Minibinder design against an archease domain-containing protein

A tyrosine on one of the target's helices marks this binding site, with acidic residues to one side of it and a second tyrosine to the other. The target is an archease domain-containing protein from an unclassified Candidatus Omnitrophota bacterium, and the binder is a 94-residue miniprotein. All structures and outcomes here come from computation, and none has been checked by experiment.

Target sequence: MKPYELIDHTADIGIKVYGKDLAELFKNAAFAMFDIIADLSSLKNSVTVDIKKDAPNSEELLVAWLDELLYNFYTKGLIFSQFEIVDLNDSHITAKAFGRHIGENRSRLKTEIKAVTYHELKIENKNNIWQTQLIFDV

Starting binder sequence: SLARAFLAAFTREHFEEFKAVQREFLARPGETRAEWSSGLVSIMLMRNIFTGEHFVKYKARDASGKPLGGKIVPVPLSEAFSLEQLREAVRRSQ

Predicted complex (target, then binder):
Amino acid sequence: MKPYELIDHTADIGIKVYGKDLAELFKNAAFAMFDIIADLSSLKNSVTVDIKKDAPNSEELLVAWLDELLYNFYTKGLIFSQFEIVDLNDSHITAKAFGRHIGENRSRLKTEIKAVTYHELKIENKNNIWQTQLIFDV
Amino acid sequence: SLARAFLAAFTREHFEEFKAVQREFLARPGETRAEWSSGLVSIMLMRNIFTGEHFVKYKARDASGKPLGGKIVPVPLSEAFSLEQLREAVRRSQ
Repeated sequence: MKPYELIDHTADIGIKVYGKDLAELFKNAAFAMFDIIADLSSLKNSVTVDIKKDAPNSEELLVAWLDELLYNFYTKGLIFSQFEIVDLNDSHITAKAFGRHIGENRSRLKTEIKAVTYHELKIENKNNIWQTQLIFDV
Repeated sequence: SLARAFLAAFTREHFEEFKAVQREFLARPGETRAEWSSGLVSIMLMRNIFTGEHFVKYKARDASGKPLGGKIVPVPLSEAFSLEQLREAVRRSQ
């Protein structure tokens, strides 16, 4: 099963994200967001960022996770392509994000994502496949 | 809607608290983000490394506490920046 697919949406970018468990769903969502932002092919990771977030439920936690990664992109110029989930439940994530400074590779930048939204966000398990829709404001 | 919820909950008193956060942020050029929040609304200030500009991400929850997300709006981070300029930027972001 592919980790995500684009869905038809007018002014924004929408995706459907899949995972065999919640951890894979969170990793695939993060990968999808950066795959939209930049060409990740053949990049070697050289930076690790530790991330800890808390939220009252899984949907808010997913947004908090993606928001923190997006913050690192905008304020530090980091793009991430690999992730390790250290601890995850409905209200907490501890993870490592592996990436690099975009630096002189700005030609790899594709789409500006301004925000991760709650629009139509609902994490579901259907037929043992975790999935959700995500709408990015671009 | 996010914008309407933010505008309904964001008061003049909130704006004065936010301006204090903004003043501290501007005084510390090495900082890359600052946050202000109260009740159902919040604002994050960020320095954009790609443009060298500053921007605002506003967030809101509805009256029941359900999160509505956030959106980045282009506002000047100058001391002359007013509550009405913030409100207008939020309205345009709808």

That central tyrosine is the target's Tyr71. Its helix also carries Glu60, Asp67, Glu68, Tyr74 and Thr75, while Lys114 and Asp137 lie on nearby strands. Every replacement is made in the binder, and each mutant is compared with the template, the best design up to that point.

For Arg28 to Lys, the model expects binding to hold. Neither side chain makes steady contact with the target from this loop, and the positive charge is preserved. The starting design remains the template.

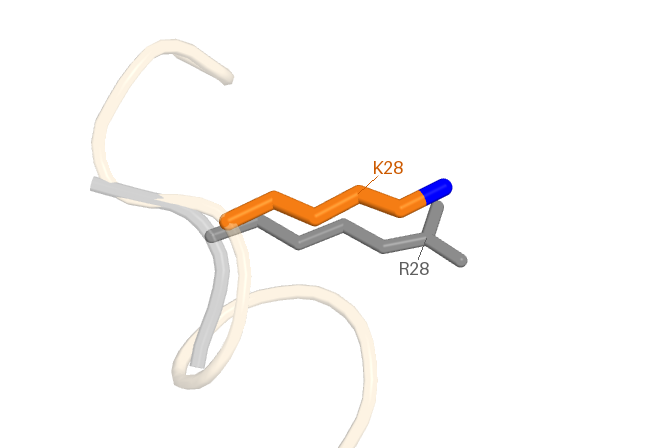
Arg28 to Lys, with no target residue near enough to draw; in the close-ups the old side chain is gray, the new one orange and target residues blue. The close-ups each come from a single predicted structure, whose polar contacts are dashed; only those that persist from model to model count as bonds in the text.

The Pro67 to Asn mutant is predicted to bind much worse. The loop proline rests against the target's Glu60 and Tyr118, and with asparagine the model cannot place the binder reliably. Proline's ring may both stiffen the loop and supply a compact nonpolar surface.

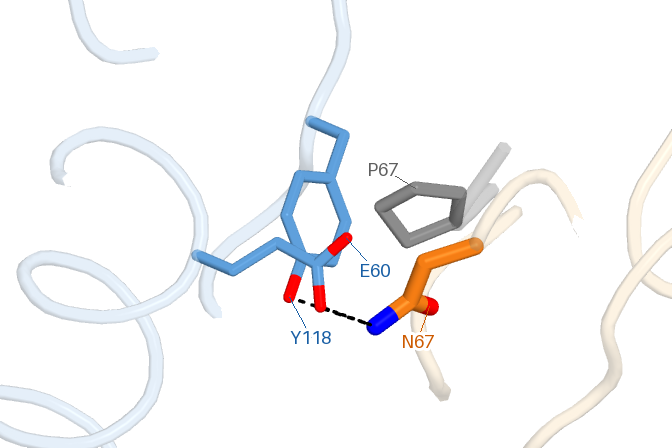
Pro67 to Asn, with the target's Glu60 and Tyr118.

Ile72 to Ser makes the modelled binder less sticky toward the target. Isoleucine, on the fourth strand, lies against the target's Lys114, whose long stem can partner a hydrocarbon side chain. Small, polar serine presumably offers too little of that surface, though its pose is too uncertain to tell.

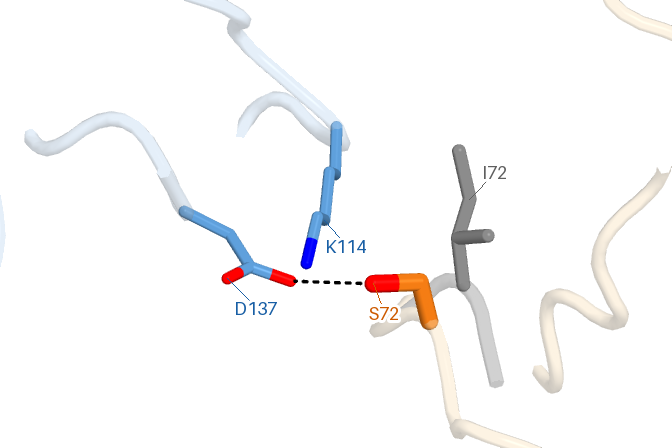
Ile72 to Ser, with the target's Lys114 and Asp137.

With Met46 to His, the binder is expected to hold the target far more loosely. Methionine reaches from the second strand to cover the target's Tyr71 and Thr75. The mutant has no dependable pose, and a rigid, polar ring is plausibly a poor substitute for a flexible nonpolar chain.

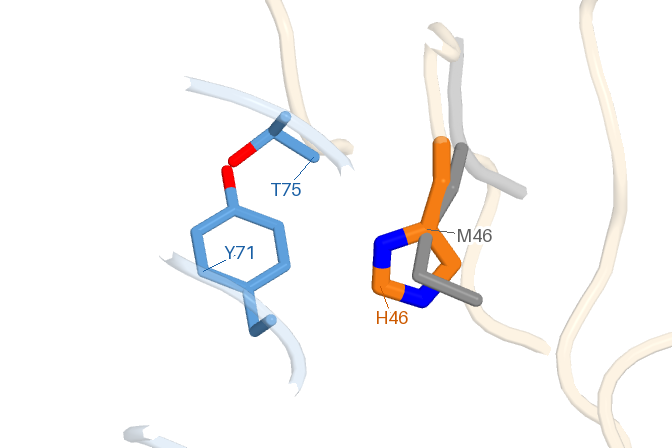
Met46 to His, with the target's Tyr71 and Thr75.

It seems from the model that Met46 to Ile binds less strongly than the template. The loss is smaller than with histidine, but the placement is again uncertain. Nonpolar character alone is apparently not enough, and the shorter, branched side chain may fit the target's Tyr71 and Thr75 less well.

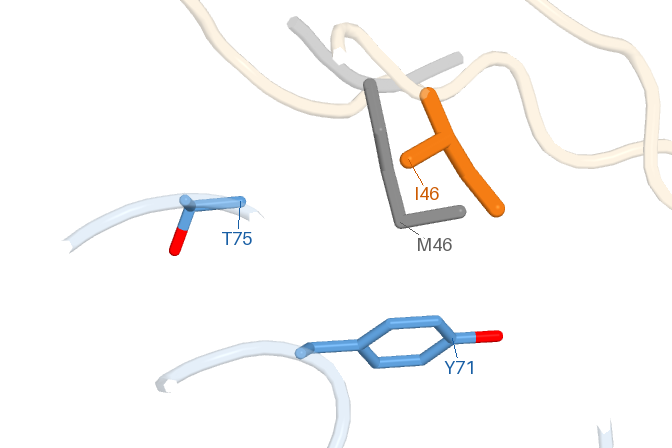
Met46 to Ile, with the target's Tyr71 and Thr75.

For Pro67 to Trp, predicted binding falls sharply. A large aromatic ring might seem a good partner for the target's Tyr118, yet no convincing complex emerges. Since asparagine also fares badly, proline's particular shape or backbone constraint probably matters here.

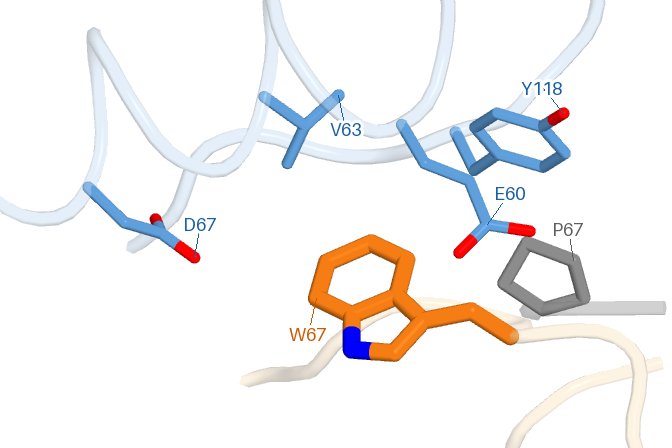
Pro67 to Trp, with the target's Glu60, Val63, Asp67 and Tyr118.

The mutant combining Ala8 to Arg, Lys57 to Gln and Ala80 to Ser is predicted to bind much better. On the third strand, Lys57 forms a salt bridge with the target's Asp67, whereas Gln57 lies against the target's Tyr71 and hydrogen bonds to it. Positions 8, in a helix, and 80, in a loop, have no steady target contact before or after. Glutamine makes the visible difference, but none of the replacements is tested alone, so the credit is shared. All three enter the template.

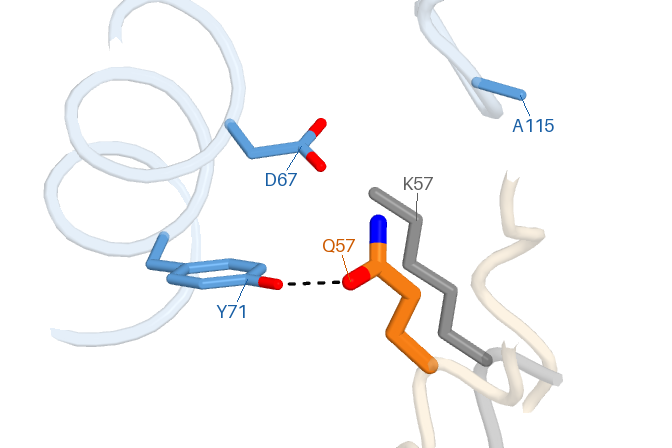
Lys57 to Gln, with the target's Asp67, Tyr71 and Ala115.

Together, Lys59 to Phe, Pro67 to Val and Lys71 to Asp leave the modelled binder far less sticky. In the template, the binder's Lys59 and Lys71 form salt bridges with the target's Asp67 and Asp137, respectively. Neither new residue can do so, and the proline is gone too. The pose is unresolved, and the loss cannot be assigned to one replacement.

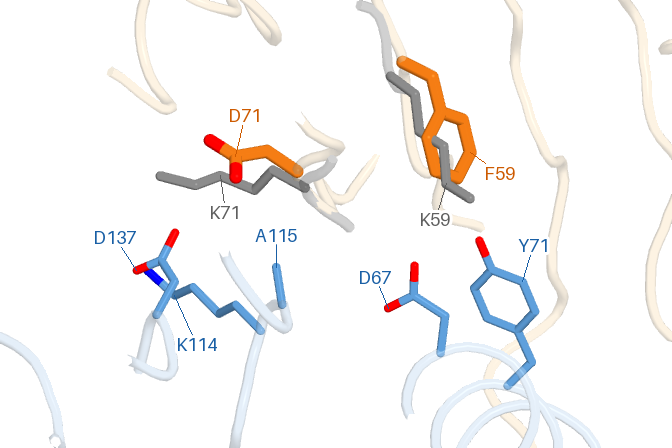
Lys71 to Asp and Lys59 to Phe, with the target's Asp67, Tyr71, Lys114, Ala115 and Asp137.

Once Arg61 to Glu is made, the binder is expected to bind more loosely. Arginine on the third strand pairs with the target's Glu60, while glutamate, carrying the same charge as that partner, finds no steady contact. The binder shifts and picks up other contacts, but loses the bridge from its Arg33 to the target's Glu68 and the hydrogen bond from its Gln57 to the target's Tyr71.

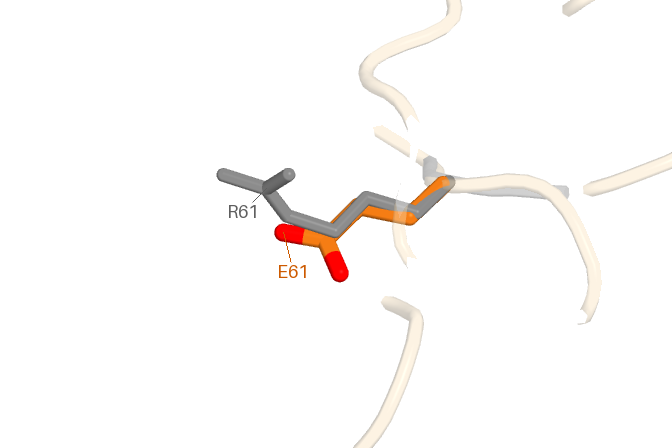
Arg61 to Glu, with the old binder laid onto the new pose and no target residue near enough to draw.

Lys59 to Glu appears in the model to bind far less strongly than the template. The salt bridge to the target's Asp67 disappears, and glutamate only grazes the target's Lys53. In the shifted pose, the binder's Arg33 again parts from the target's Glu68, and the binder's Glu53 comes close to the like-charged Glu112 of the target. Both charge reversals suggest that this strand needs to be positive where it faces the acidic helix.

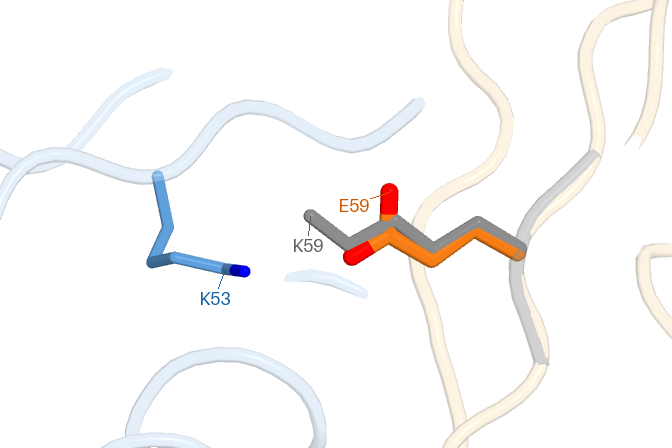
Lys59 to Glu, with the target's Lys53 and the old binder laid onto the new pose.

For Arg47 to Ser, the model expects little change in binding. Either residue only brushes the target's Tyr74 and Thr75 from the second strand, so arginine's length and charge seem dispensable. The template keeps Arg47.

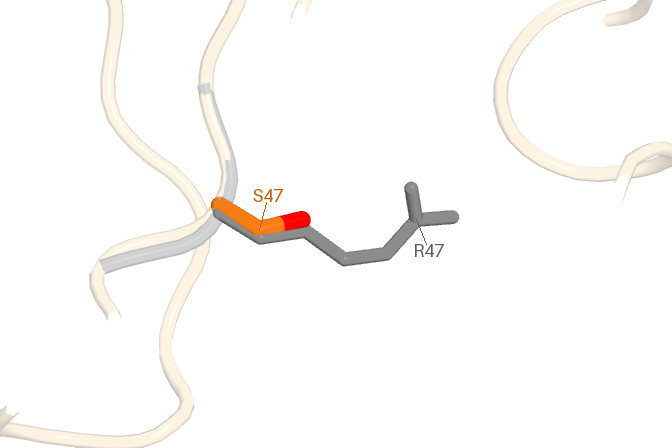
Arg47 to Ser, with no target residue near enough to draw.

The Asn48 to Gln mutant is predicted to bind much worse. Asparagine, also on the second strand, makes only glancing contact with the target's Tyr74, yet lengthening it by one carbon leaves the binder without a trustworthy placement. The contacts do not explain so large an effect.

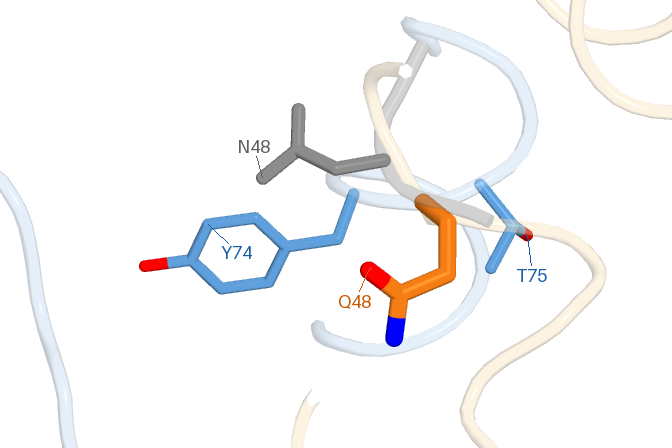
Asn48 to Gln, laid onto the earlier design's pose, with the target's Tyr74 and Thr75.

Ile49 to Gln, Gln57 to Ile and Ile72 to Asp together make the binder far less sticky in the model. In this template, the loop residue Ile49 touches the target's Thr75 and Lys76, and Ile72 touches its Tyr74. Their backbones hydrogen bond to the backbones of the target's Tyr74 and Lys114, respectively. The mutant turns both side chains polar and removes the amide that bonds to the target's Tyr71. With no settled pose, these effects cannot be separated.

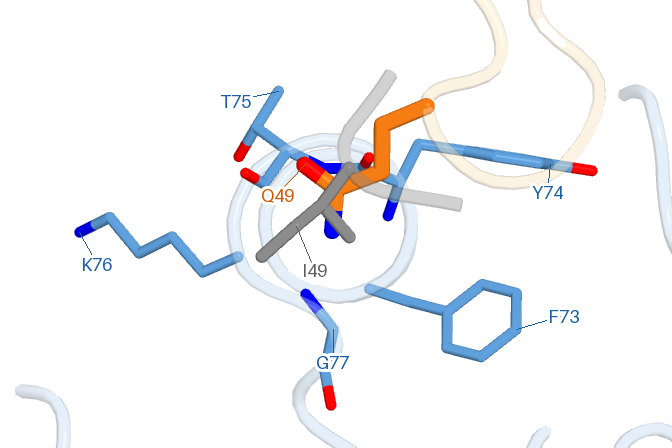
Ile49 to Gln, with the target's Phe73, Tyr74, Thr75, Lys76 and Gly77.

With Lys59 to Arg, the binder is expected to hold the target more tightly. The salt bridge to the target's Asp67 persists. The binder's Gln57 gains a hydrogen bond to the same aspartate, and the binder's Lys71 settles against the target's Ala115. Arginine's broad, flat charged group suits a carboxylate and may seat the neighboring residues better. Arg59 joins the template.

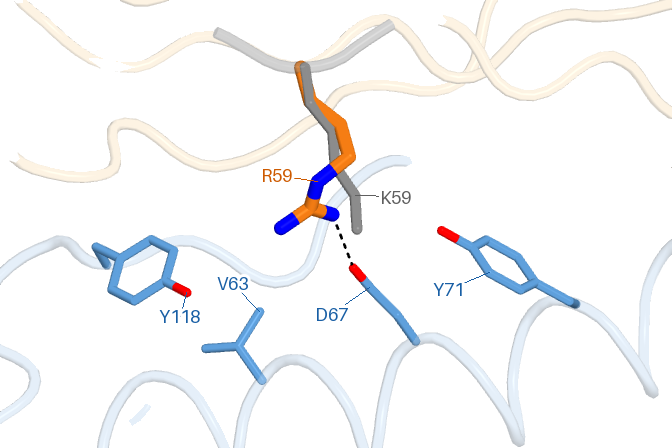
Lys59 to Arg, with the target's Val63, Asp67, Tyr71 and Tyr118.

The model suggests that Ile72 to Gly binds far less strongly than the template. Isoleucine now sits against the target's Leu70 and Tyr74 and makes a backbone hydrogen bond with its Lys114. Glycine loses these, bonding through its backbone to the target's Asp137 instead, and the contacts gained alongside Arg59 vanish. It probably leaves a nonpolar patch uncovered and loosens the strand.

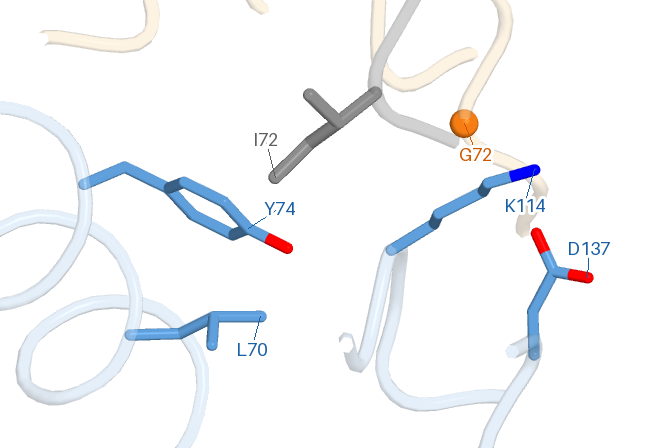
Ile72 to Gly, with the target's Leu70, Tyr74, Lys114 and Asp137.

For Met46 to Leu, Gln57 to Asn and Gly69 to Tyr combined, predicted binding drops steeply. Leucine still covers the target's Tyr71 and Thr75. The shorter Asn57 keeps the hydrogen bond to that tyrosine but loses the one to the target's Asp67. On the fourth strand, Tyr69 meets the target's Thr117, where glycine only skims its Tyr118. These modest contact changes do not single out a cause.

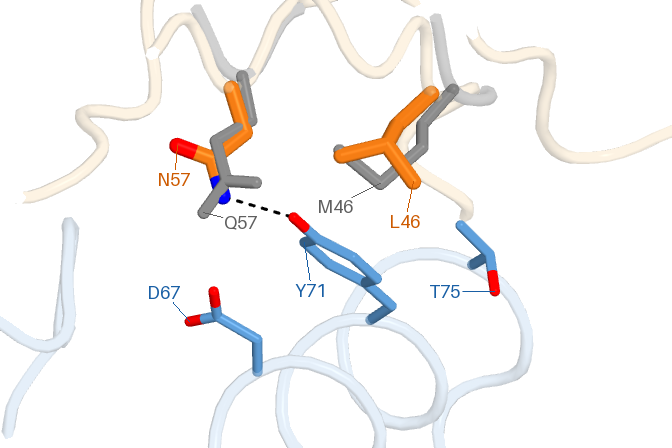
Gln57 to Asn and Met46 to Leu, with the target's Asp67, Tyr71 and Thr75.

The Ile72 to Tyr mutant is predicted to bind worse. Tyrosine preserves isoleucine's contacts with the target's Leu70, Tyr74 and Lys114. However, the binder's Gln57 lets go of the target's Tyr71, and the binder's Arg33 approaches the target's similarly positive Lys53. Taken with serine and glycine, this suggests that the position suits a nonpolar side chain of moderate size.

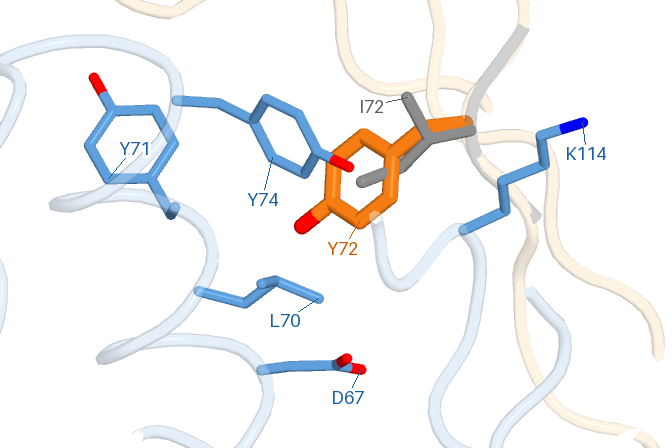
Ile72 to Tyr, with the target's Asp67, Leu70, Tyr71, Tyr74 and Lys114.

Phe55 to Ile, Arg61 to Asp and Pro67 to Phe together leave the modelled binder much less sticky, with no reliable pose. The set removes the third strand's aromatic contact with the target's Tyr74, reverses the charge facing its Glu60 and replaces the proline beside its Tyr118. Positions 61 and 67 are already known to be sensitive in the model, so this says little about Phe55 itself.

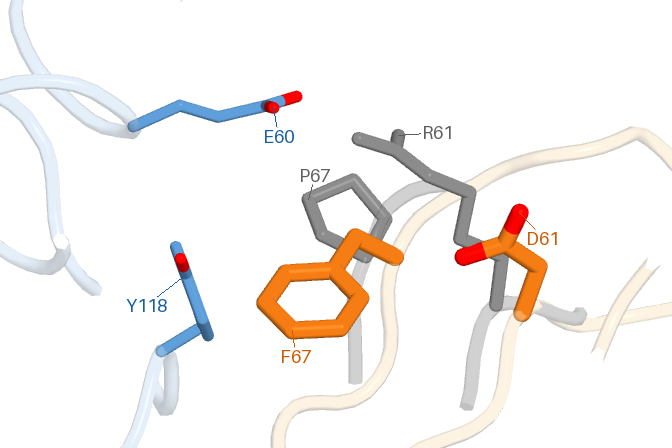
Pro67 to Phe and Arg61 to Asp, with the target's Glu60 and Tyr118.

Once Phe50 to Glu is made, the binder is expected to bind more tightly. The loop phenylalanine touches the target's Phe73, Gly77, Ile102 and Arg106, while glutamate has no steady contact. Elsewhere, the binder's Asn48 gains a hydrogen bond to the backbone of the target's Tyr74, as the binder's Ile49 loses its own. The hydrogen bond to the target's Tyr71 passes from the binder's Gln57 to its Thr32. Releasing the phenylalanine may let the loop settle more favorably, though the contacts do not clearly explain the gain. Glu50 is kept.

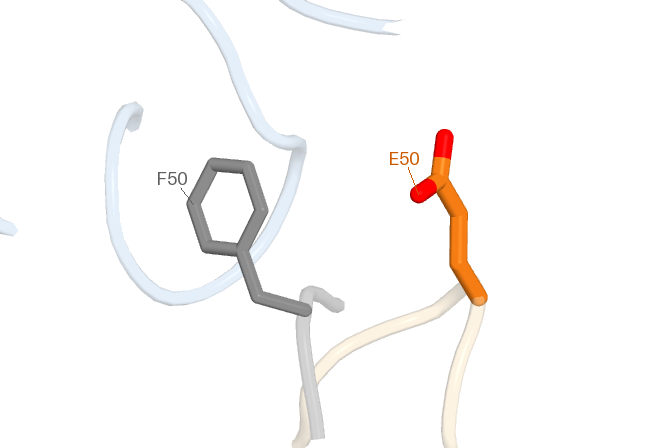
Phe50 to Glu, with the old binder laid onto the new pose and no target residue near enough to draw.

This mutant is the best design overall, carrying Ala8 to Arg, Phe50 to Glu, Lys57 to Gln, Lys59 to Arg and Ala80 to Ser. It is predicted to bind far better than the start, with a confidently modelled interface.

Final binder sequence: SLARAFLRAFTREHFEEFKAVQREFLARPGETRAEWSSGLVSIMLMRNIETGEHFVQYRARDASGKPLGGKIVPVPLSESFSLEQLREAVRRSQ

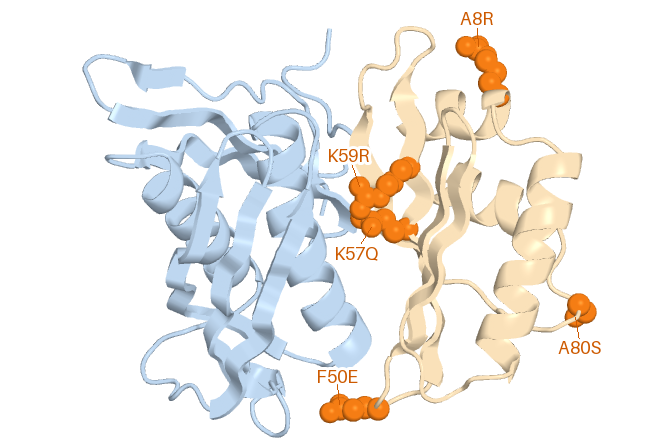
The whole final complex, with the target pale blue, the binder pale orange and the side chains that differ from the start as orange spheres.

The predictions favor a binder that meets the target's acidic residues with positive charge: Arg33 to Glu68, Arg59 to Asp67, Arg61 to Glu60 and Lys71 to Asp137. Arginine does better than lysine at position 59. Around the target's Tyr71, they favor nonpolar cover from Met44 and Met46, with a hydrogen bond from Thr32. Glutamine at 57 arrives with a large predicted gain, but is never isolated and has no steady contact in the final complex.

The target's Tyr74 is met by the binder's Phe55, the short amide of Asn48 and the medium-sized Ile72, which also covers the target's Leu70. Backbone hydrogen bonds link the binder's Ile49 and Ile72 to the target's Thr75 and Lys114, and the binder's Pro67 fits against the target's Glu60 and Tyr118. Binder positions 28 and 47 tolerate the replacements tried, and 50 does better with glutamate than with phenylalanine. The predictions argue against acidic residues at 59 or 61, a longer amide at 48, histidine or isoleucine at 46, very small or bulky residues at 72, and giving up the proline at 67.